# Designing a nanobody against a Nocardia DUF397 protein

A tyrosine on a β-strand is the landmark of this site on the DUF397 domain-containing protein from Nocardia. All three binding loops (CDRs) of the starting nanobody lean against it.

Target sequence: MSTWFKSTFSGGEKTCVEVAHRSDAVLIRDSKYTGRDADQPIITVPPVDWPAFLSLAAAGDSGIVNDELSLTVYASGNAVIACGETSLAYNAEEWEAFAKGIAAGEFDRL

Starting nanobody: QLQLVESGGGLVQPGGSLRLSCEASGFTFDEYVDYWYRQAPGKQRELVAFILNEKGRNYADSVKGRFTISRDNAKNTVYLQMNSLRPEDTAIYYCVTDELDDDTVERYWGKGTPVTVSS

Every structure and outcome here comes from a computer prediction, and none from a laboratory measurement. Numbering runs sequentially along each chain, without an antibody scheme. All mutations are in the binder, and each design builds on the parent sequence, the best one so far.

## L52→I

Q: L52 in CDR2 rests against target T72 and Y74. What does its isomer isoleucine do?

A: The design ranks about level, so L52 stays. Isoleucine reaches the same residues, suggesting that either shape fits, although binder F50 loses touch with target S62.

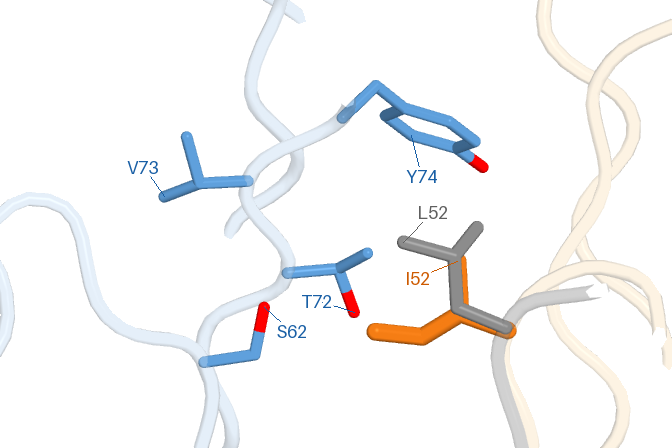
L52→I, with the old side chain in gray, the new one in orange, and target S62, T72, V73 and Y74 in blue. Each close-up shows one of several predicted models, with close polar atoms joined by dashes; the text follows the consensus of the predictions, so the two can differ.

## Y32→S

Q: Y32 in CDR1 only grazes target Y74. How does a small, polar serine fare?

A: The calculation favors it, and S32 joins the parent sequence. Serine also just grazes Y74, so the contacts do not explain the gain.

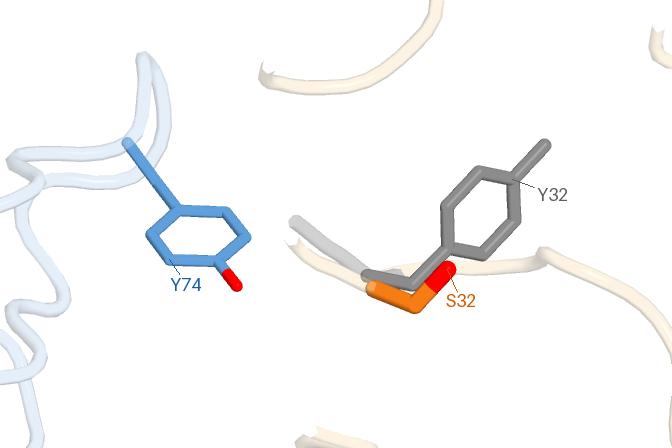
Y32→S beside target Y74.

## Y35→L

Q: Y35 in CDR1 lies against target A82. What happens with leucine?

A: The design is predicted to bind more weakly, and Y35 is kept. Leucine makes no lasting target contact, and hydrogen bonds from binder D98 and D102 to target S87 and N78 disappear. The tyrosine's reach probably helps seat the nanobody.

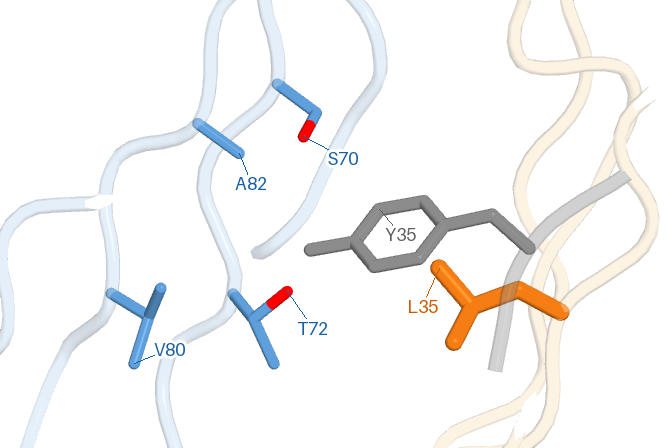
Y35→L with target S70, T72, V80 and A82.

## N58→A

Q: N58 in CDR2 brushes target S62, G63 and I64. What follows from trimming it to alanine?

A: The design ranks lower and is set aside. Alanine does settle against G63 and I64, so the cost may lie in losing a polar group at the interface edge.

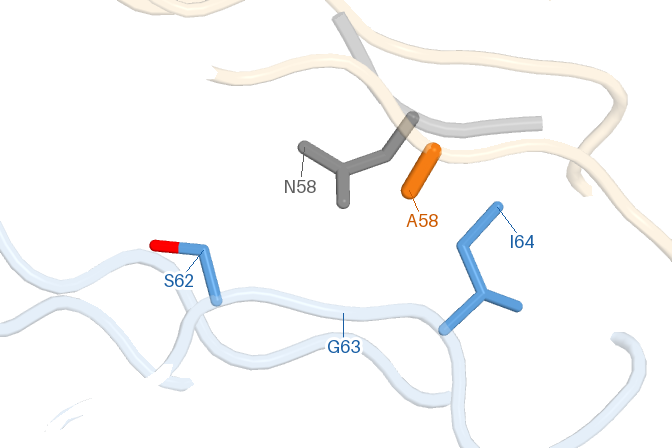
N58→A near target S62, G63 and I64.

## N58→A + L100→V

Q: N58 skims target S62 to I64, while L100 in CDR3 touches target Y74 and N78. What if both shrink?

A: The pair is strongly disfavored by the calculation and is dropped. The nanobody cannot be placed reliably, leaving no contacts to interpret, and this design does not show what valine would do alone.

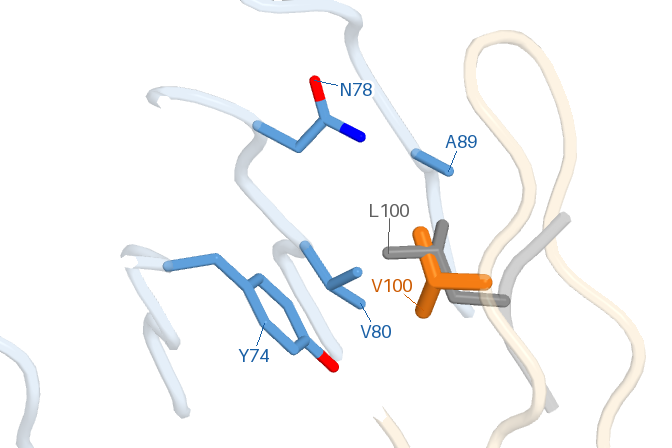
L100→V with target Y74, N78, V80 and A89.

## N58→D

Q: N58 lightly touches target S62 to I64. How does aspartate, similar in shape but negative, compare?

A: Predicted binding is about unchanged, and N58 remains. Aspartate contacts target G63 and I64 and hydrogen-bonds to the I64 backbone. Together with the alanine result, this suggests that a short polar side chain suits the position.

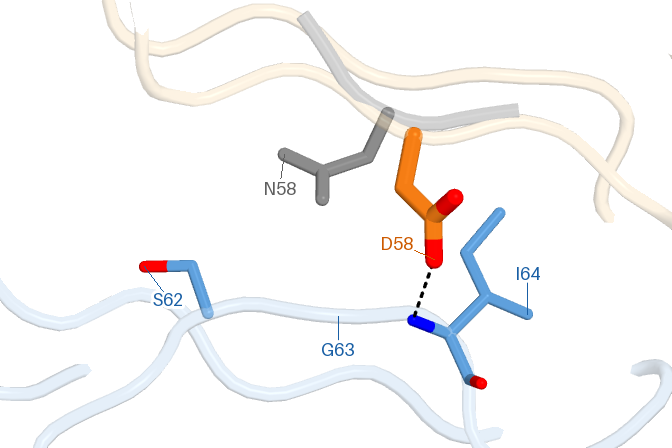
N58→D near target S62, G63 and I64.

## S32→R + N58→A

Q: S32 sits at the fringe of target Y74, and N58 at the fringe of target S62 to I64. What comes of pairing arginine with alanine here?

A: The combination is expected to reduce affinity and is not kept. Arginine hardly reaches Y74, while alanine again meets G63 and I64. Because N58→A alone also ranks lower, arginine need not be responsible.

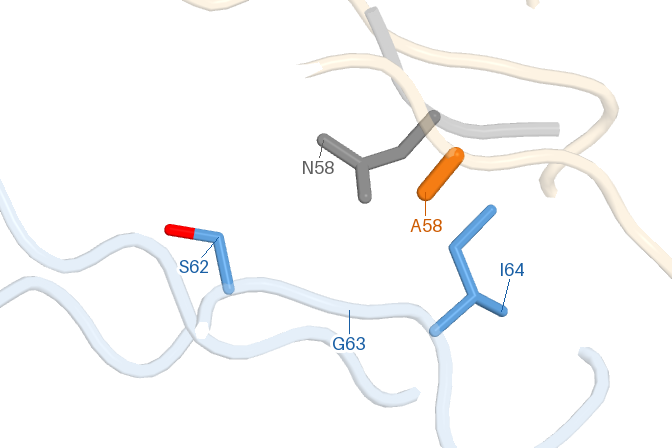
N58→A alongside target S62, G63 and I64.

## D103→M + V105→M

Q: In CDR3, D103 touches target K32 and N91, close to the like charge of target E94, and V105 covers target S87, L88 and A89. What do two methionines do?

A: The calculation has no clear preference, so the parent sequence stands. M103 contacts target N78 and A89 to N91, and M105 shifts to target V80. Relief of charge repulsion and new hydrogen bonds from binder E31 may be offset by those lost from binder D98 and D102.

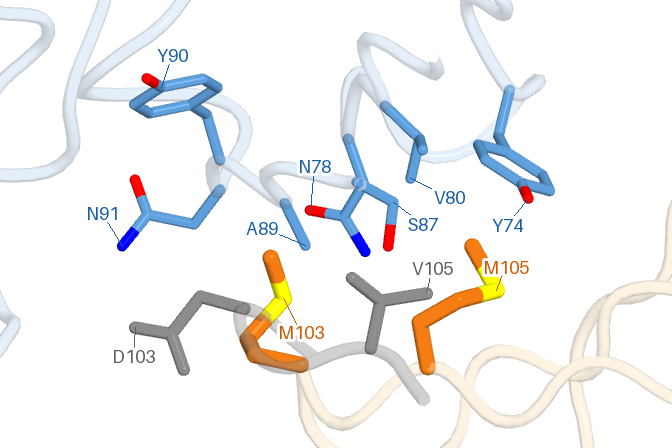
D103→M + V105→M with target N78, V80, S87 and A89 to N91.

## T104→Y + R107→K

Q: In CDR3, T104 grazes target A89. R107 leans on target E85 and hydrogen-bonds to target S87 and the G84 backbone. How do tyrosine and lysine compare?

A: This design is predicted to bind much more tightly, and both mutations are carried forward. Lysine retains arginine's contacts and adds target T86, while tyrosine only skims target K32 and A89. Binder E31 also gains a backbone hydrogen bond to target Y74. This result alone cannot divide the credit.

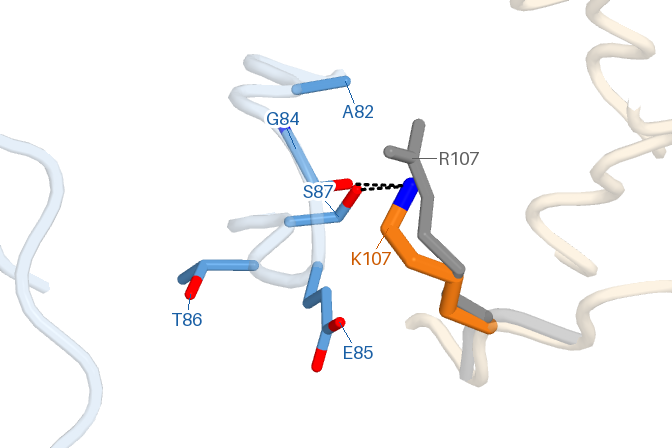
R107→K with target A82 and G84 to S87.

## D98→E + L100→F

Q: In CDR3, D98 hydrogen-bonds to target S87, and L100 rests on target Y74. What if both grow?

A: The calculation disfavors the pair, and neither is adopted. Glutamate keeps the S87 bond, and phenylalanine spreads over target Y74, N78, V80, A89 and Y90. However, binder D103 and V105 lose packing against target N91 and S87, so the added bulk may displace the loop.

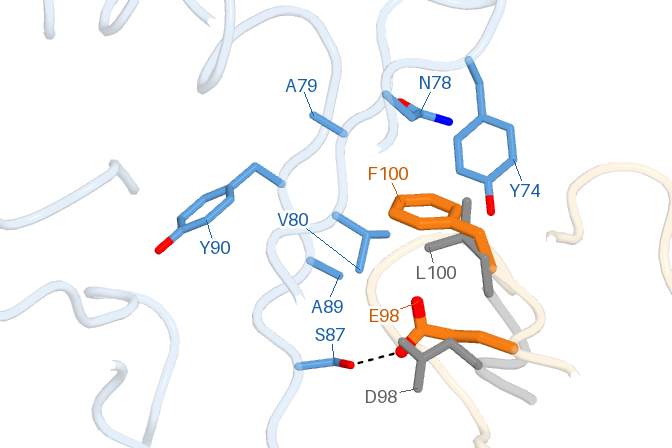
D98→E + L100→F with target Y74, N78, V80, S87, A89 and Y90.

## K107→R

Q: K107 lies along target E85 and T86, hydrogen-bonding to target S87 and the G84 backbone. What does restoring arginine do with binder Y104 in place?

A: The reversal ranks lower, so K107 stays. Arginine keeps both hydrogen bonds but loses the packing, and binder E31 loses its backbone bond to target Y74. This isolates a benefit of lysine, whose slimmer tip probably fits this stretch better.

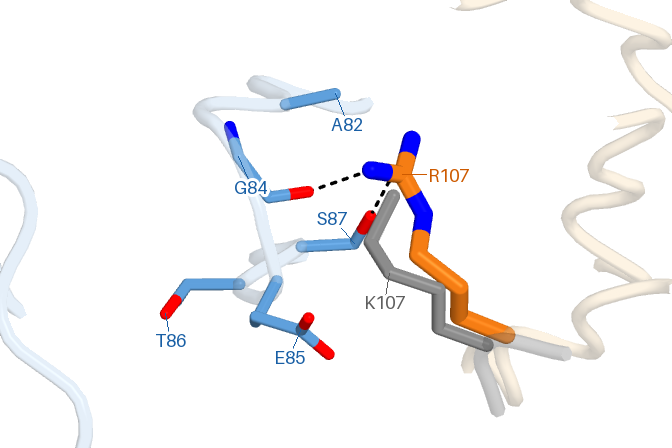
K107→R with target A82 and G84 to S87.

## V33→I

Q: V33 in CDR1 sits against target T72 and Y74. What does one extra carbon do?

A: It is expected to reduce affinity sharply, and V33 is retained. Isoleucine adds contact with target V80, but binder E31 loses its bond to target Y74, and binder D103 parts from target N91. The space is probably already full with valine.

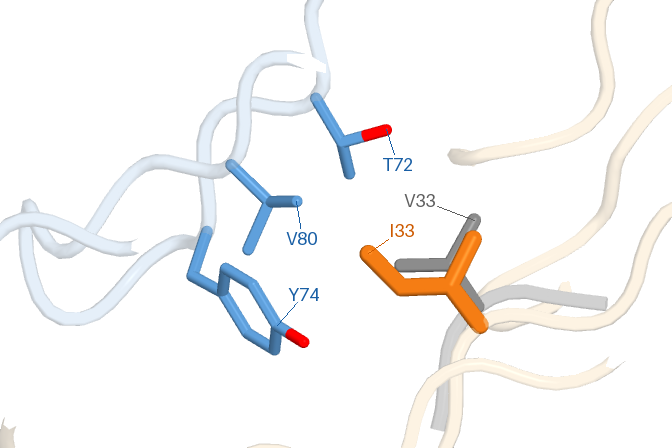
V33→I among target T72, Y74 and V80.

## L100→S + V105→Y

Q: L100 touches target Y74, and V105 lies across target S87 to A89. How do serine and tyrosine fare in their places?

A: The design ranks far lower and is discarded. No dependable arrangement of the complex emerges. Lost nonpolar contact at 100 or crowding at 105 could be responsible, but the two cannot be separated.

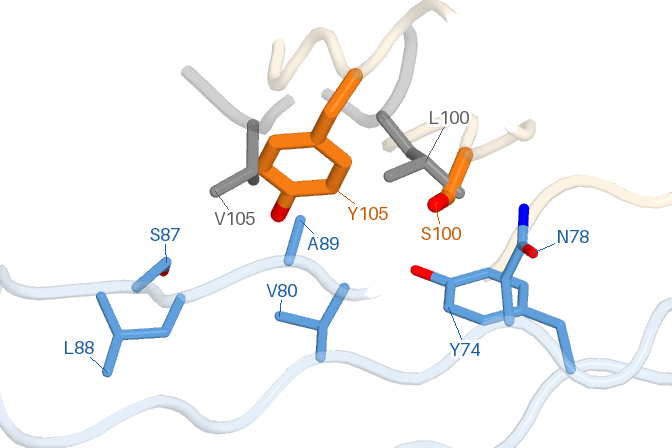
L100→S + V105→Y with target Y74, N78, V80 and S87 to A89.

## L100→V

Q: L100 leans on target Y74. What happens when valine is the only mutation?

A: It is expected to enhance affinity, and V100 enters the parent sequence. Valine contacts target V80 instead, and binder D102 forms a backbone-to-backbone hydrogen bond with target N91, though binder D103 loses some contact there. The shorter side chain may let CDR3 settle closer. The earlier pairing with N58→A, in a different parent sequence, was thus a poor guide to valine's effect here.

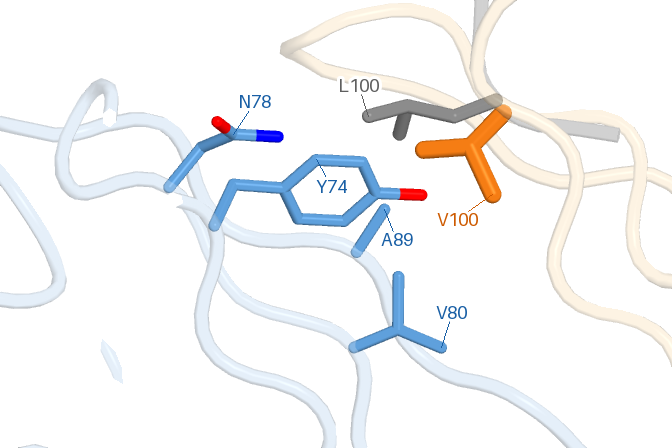
L100→V near target Y74, N78, V80 and A89.

## L52→W

Q: L52 contacts target T72 and Y74. What does tryptophan do there?

A: Much weaker binding is predicted, so L52 remains. The nanobody's placement becomes uncertain. Since isoleucine is tolerated, the large ring system is probably too bulky for this spot.

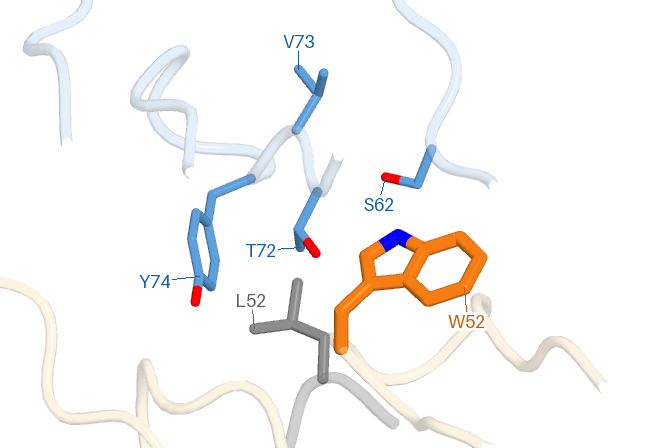
L52→W with target S62 and T72 to Y74.

## Y104→I

Q: Y104 makes only glancing contact with target A89. How does isoleucine compare?

A: It is disfavored by the calculation, and Y104 is kept. Isoleucine touches A89 just as lightly, but the backbone bond between binder D102 and target N91 is lost. Position 104 may therefore act through the shape of the loop.

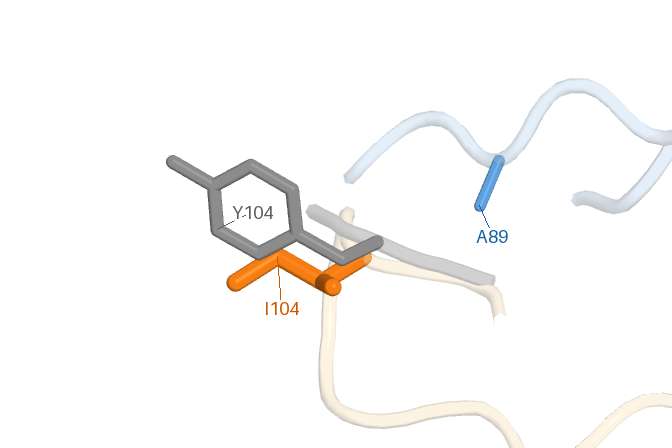
Y104→I beside target A89.

## E31→G

Q: E31 in CDR1 makes a backbone hydrogen bond to target Y74. What if its side chain is removed?

A: The ranking holds about steady, and E31 stays. Glycine preserves the bond, suggesting that the side chain contributes little. Binder Y37 also gains a hydrogen bond to the backbone of target G84.

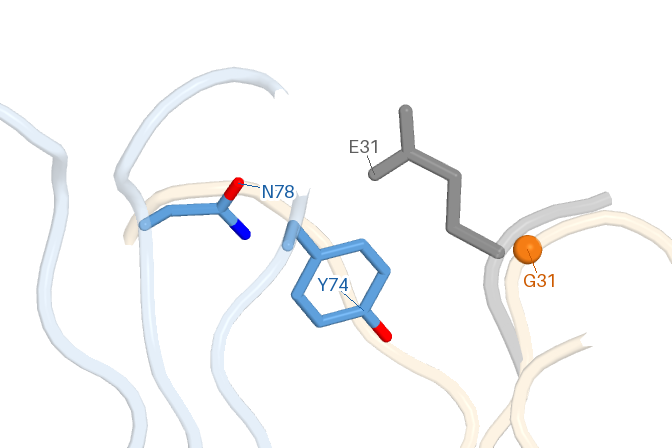
E31→G with target Y74 and N78.

## What this target wants from a binder

The best design carries Y32→S + L100→V + T104→Y + R107→K. Its interface is modelled with confidence, and it is predicted to bind far more tightly than the starting nanobody.

Final sequence: QLQLVESGGGLVQPGGSLRLSCEASGFTFDESVDYWYRQAPGKQRELVAFILNEKGRNYADSVKGRFTISRDNAKNTVYLQMNSLRPEDTAIYYCVTDEVDDDYVEKYWGKGTPVTVSS

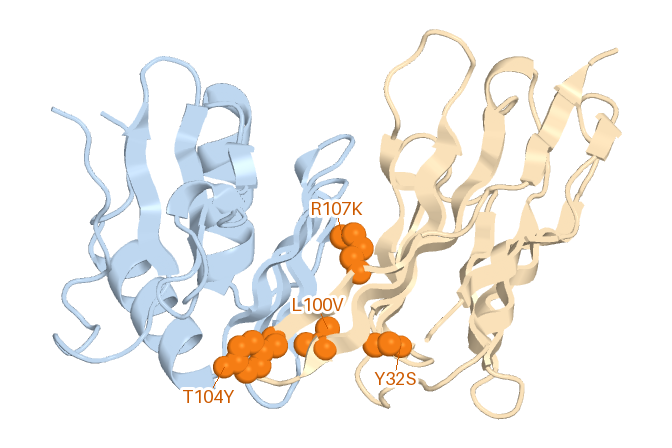
The whole final complex, with the target in pale blue, the binder in pale orange and side chains that differ from the start as orange spheres.

The predictions favor compact nonpolar side chains on the target's strands. Binder V33 and L52 (or isoleucine at 52) meet target T72 and Y74, binder V100 meets target V80, and binder V105 covers target S87 to A89. Tyrosine is preferred to leucine at 35, where it reaches target A82, and to isoleucine at 104. At the edges, serine at 32 and a short polar residue at 58 do well.

Polar contacts surround this packing. Lysine is favored over arginine at 107, beside target E85 to S87, while binder D98 bonds to target S87 and the backbones of binder E31 and D102 bond to target Y74 and N91. The framework, untested by mutation, also takes part: binder R45 forms salt bridges with target E68 and E85, and binder L47 joins F50 of CDR2 against target I64.

The predictions argue against extra bulk at 33 or 52, alanine at 58, enlarging 98 and 100 together, and pairing serine at 100 with tyrosine at 105. They favor side chains that fit while preserving their neighbors' contacts over those that simply touch more of the target.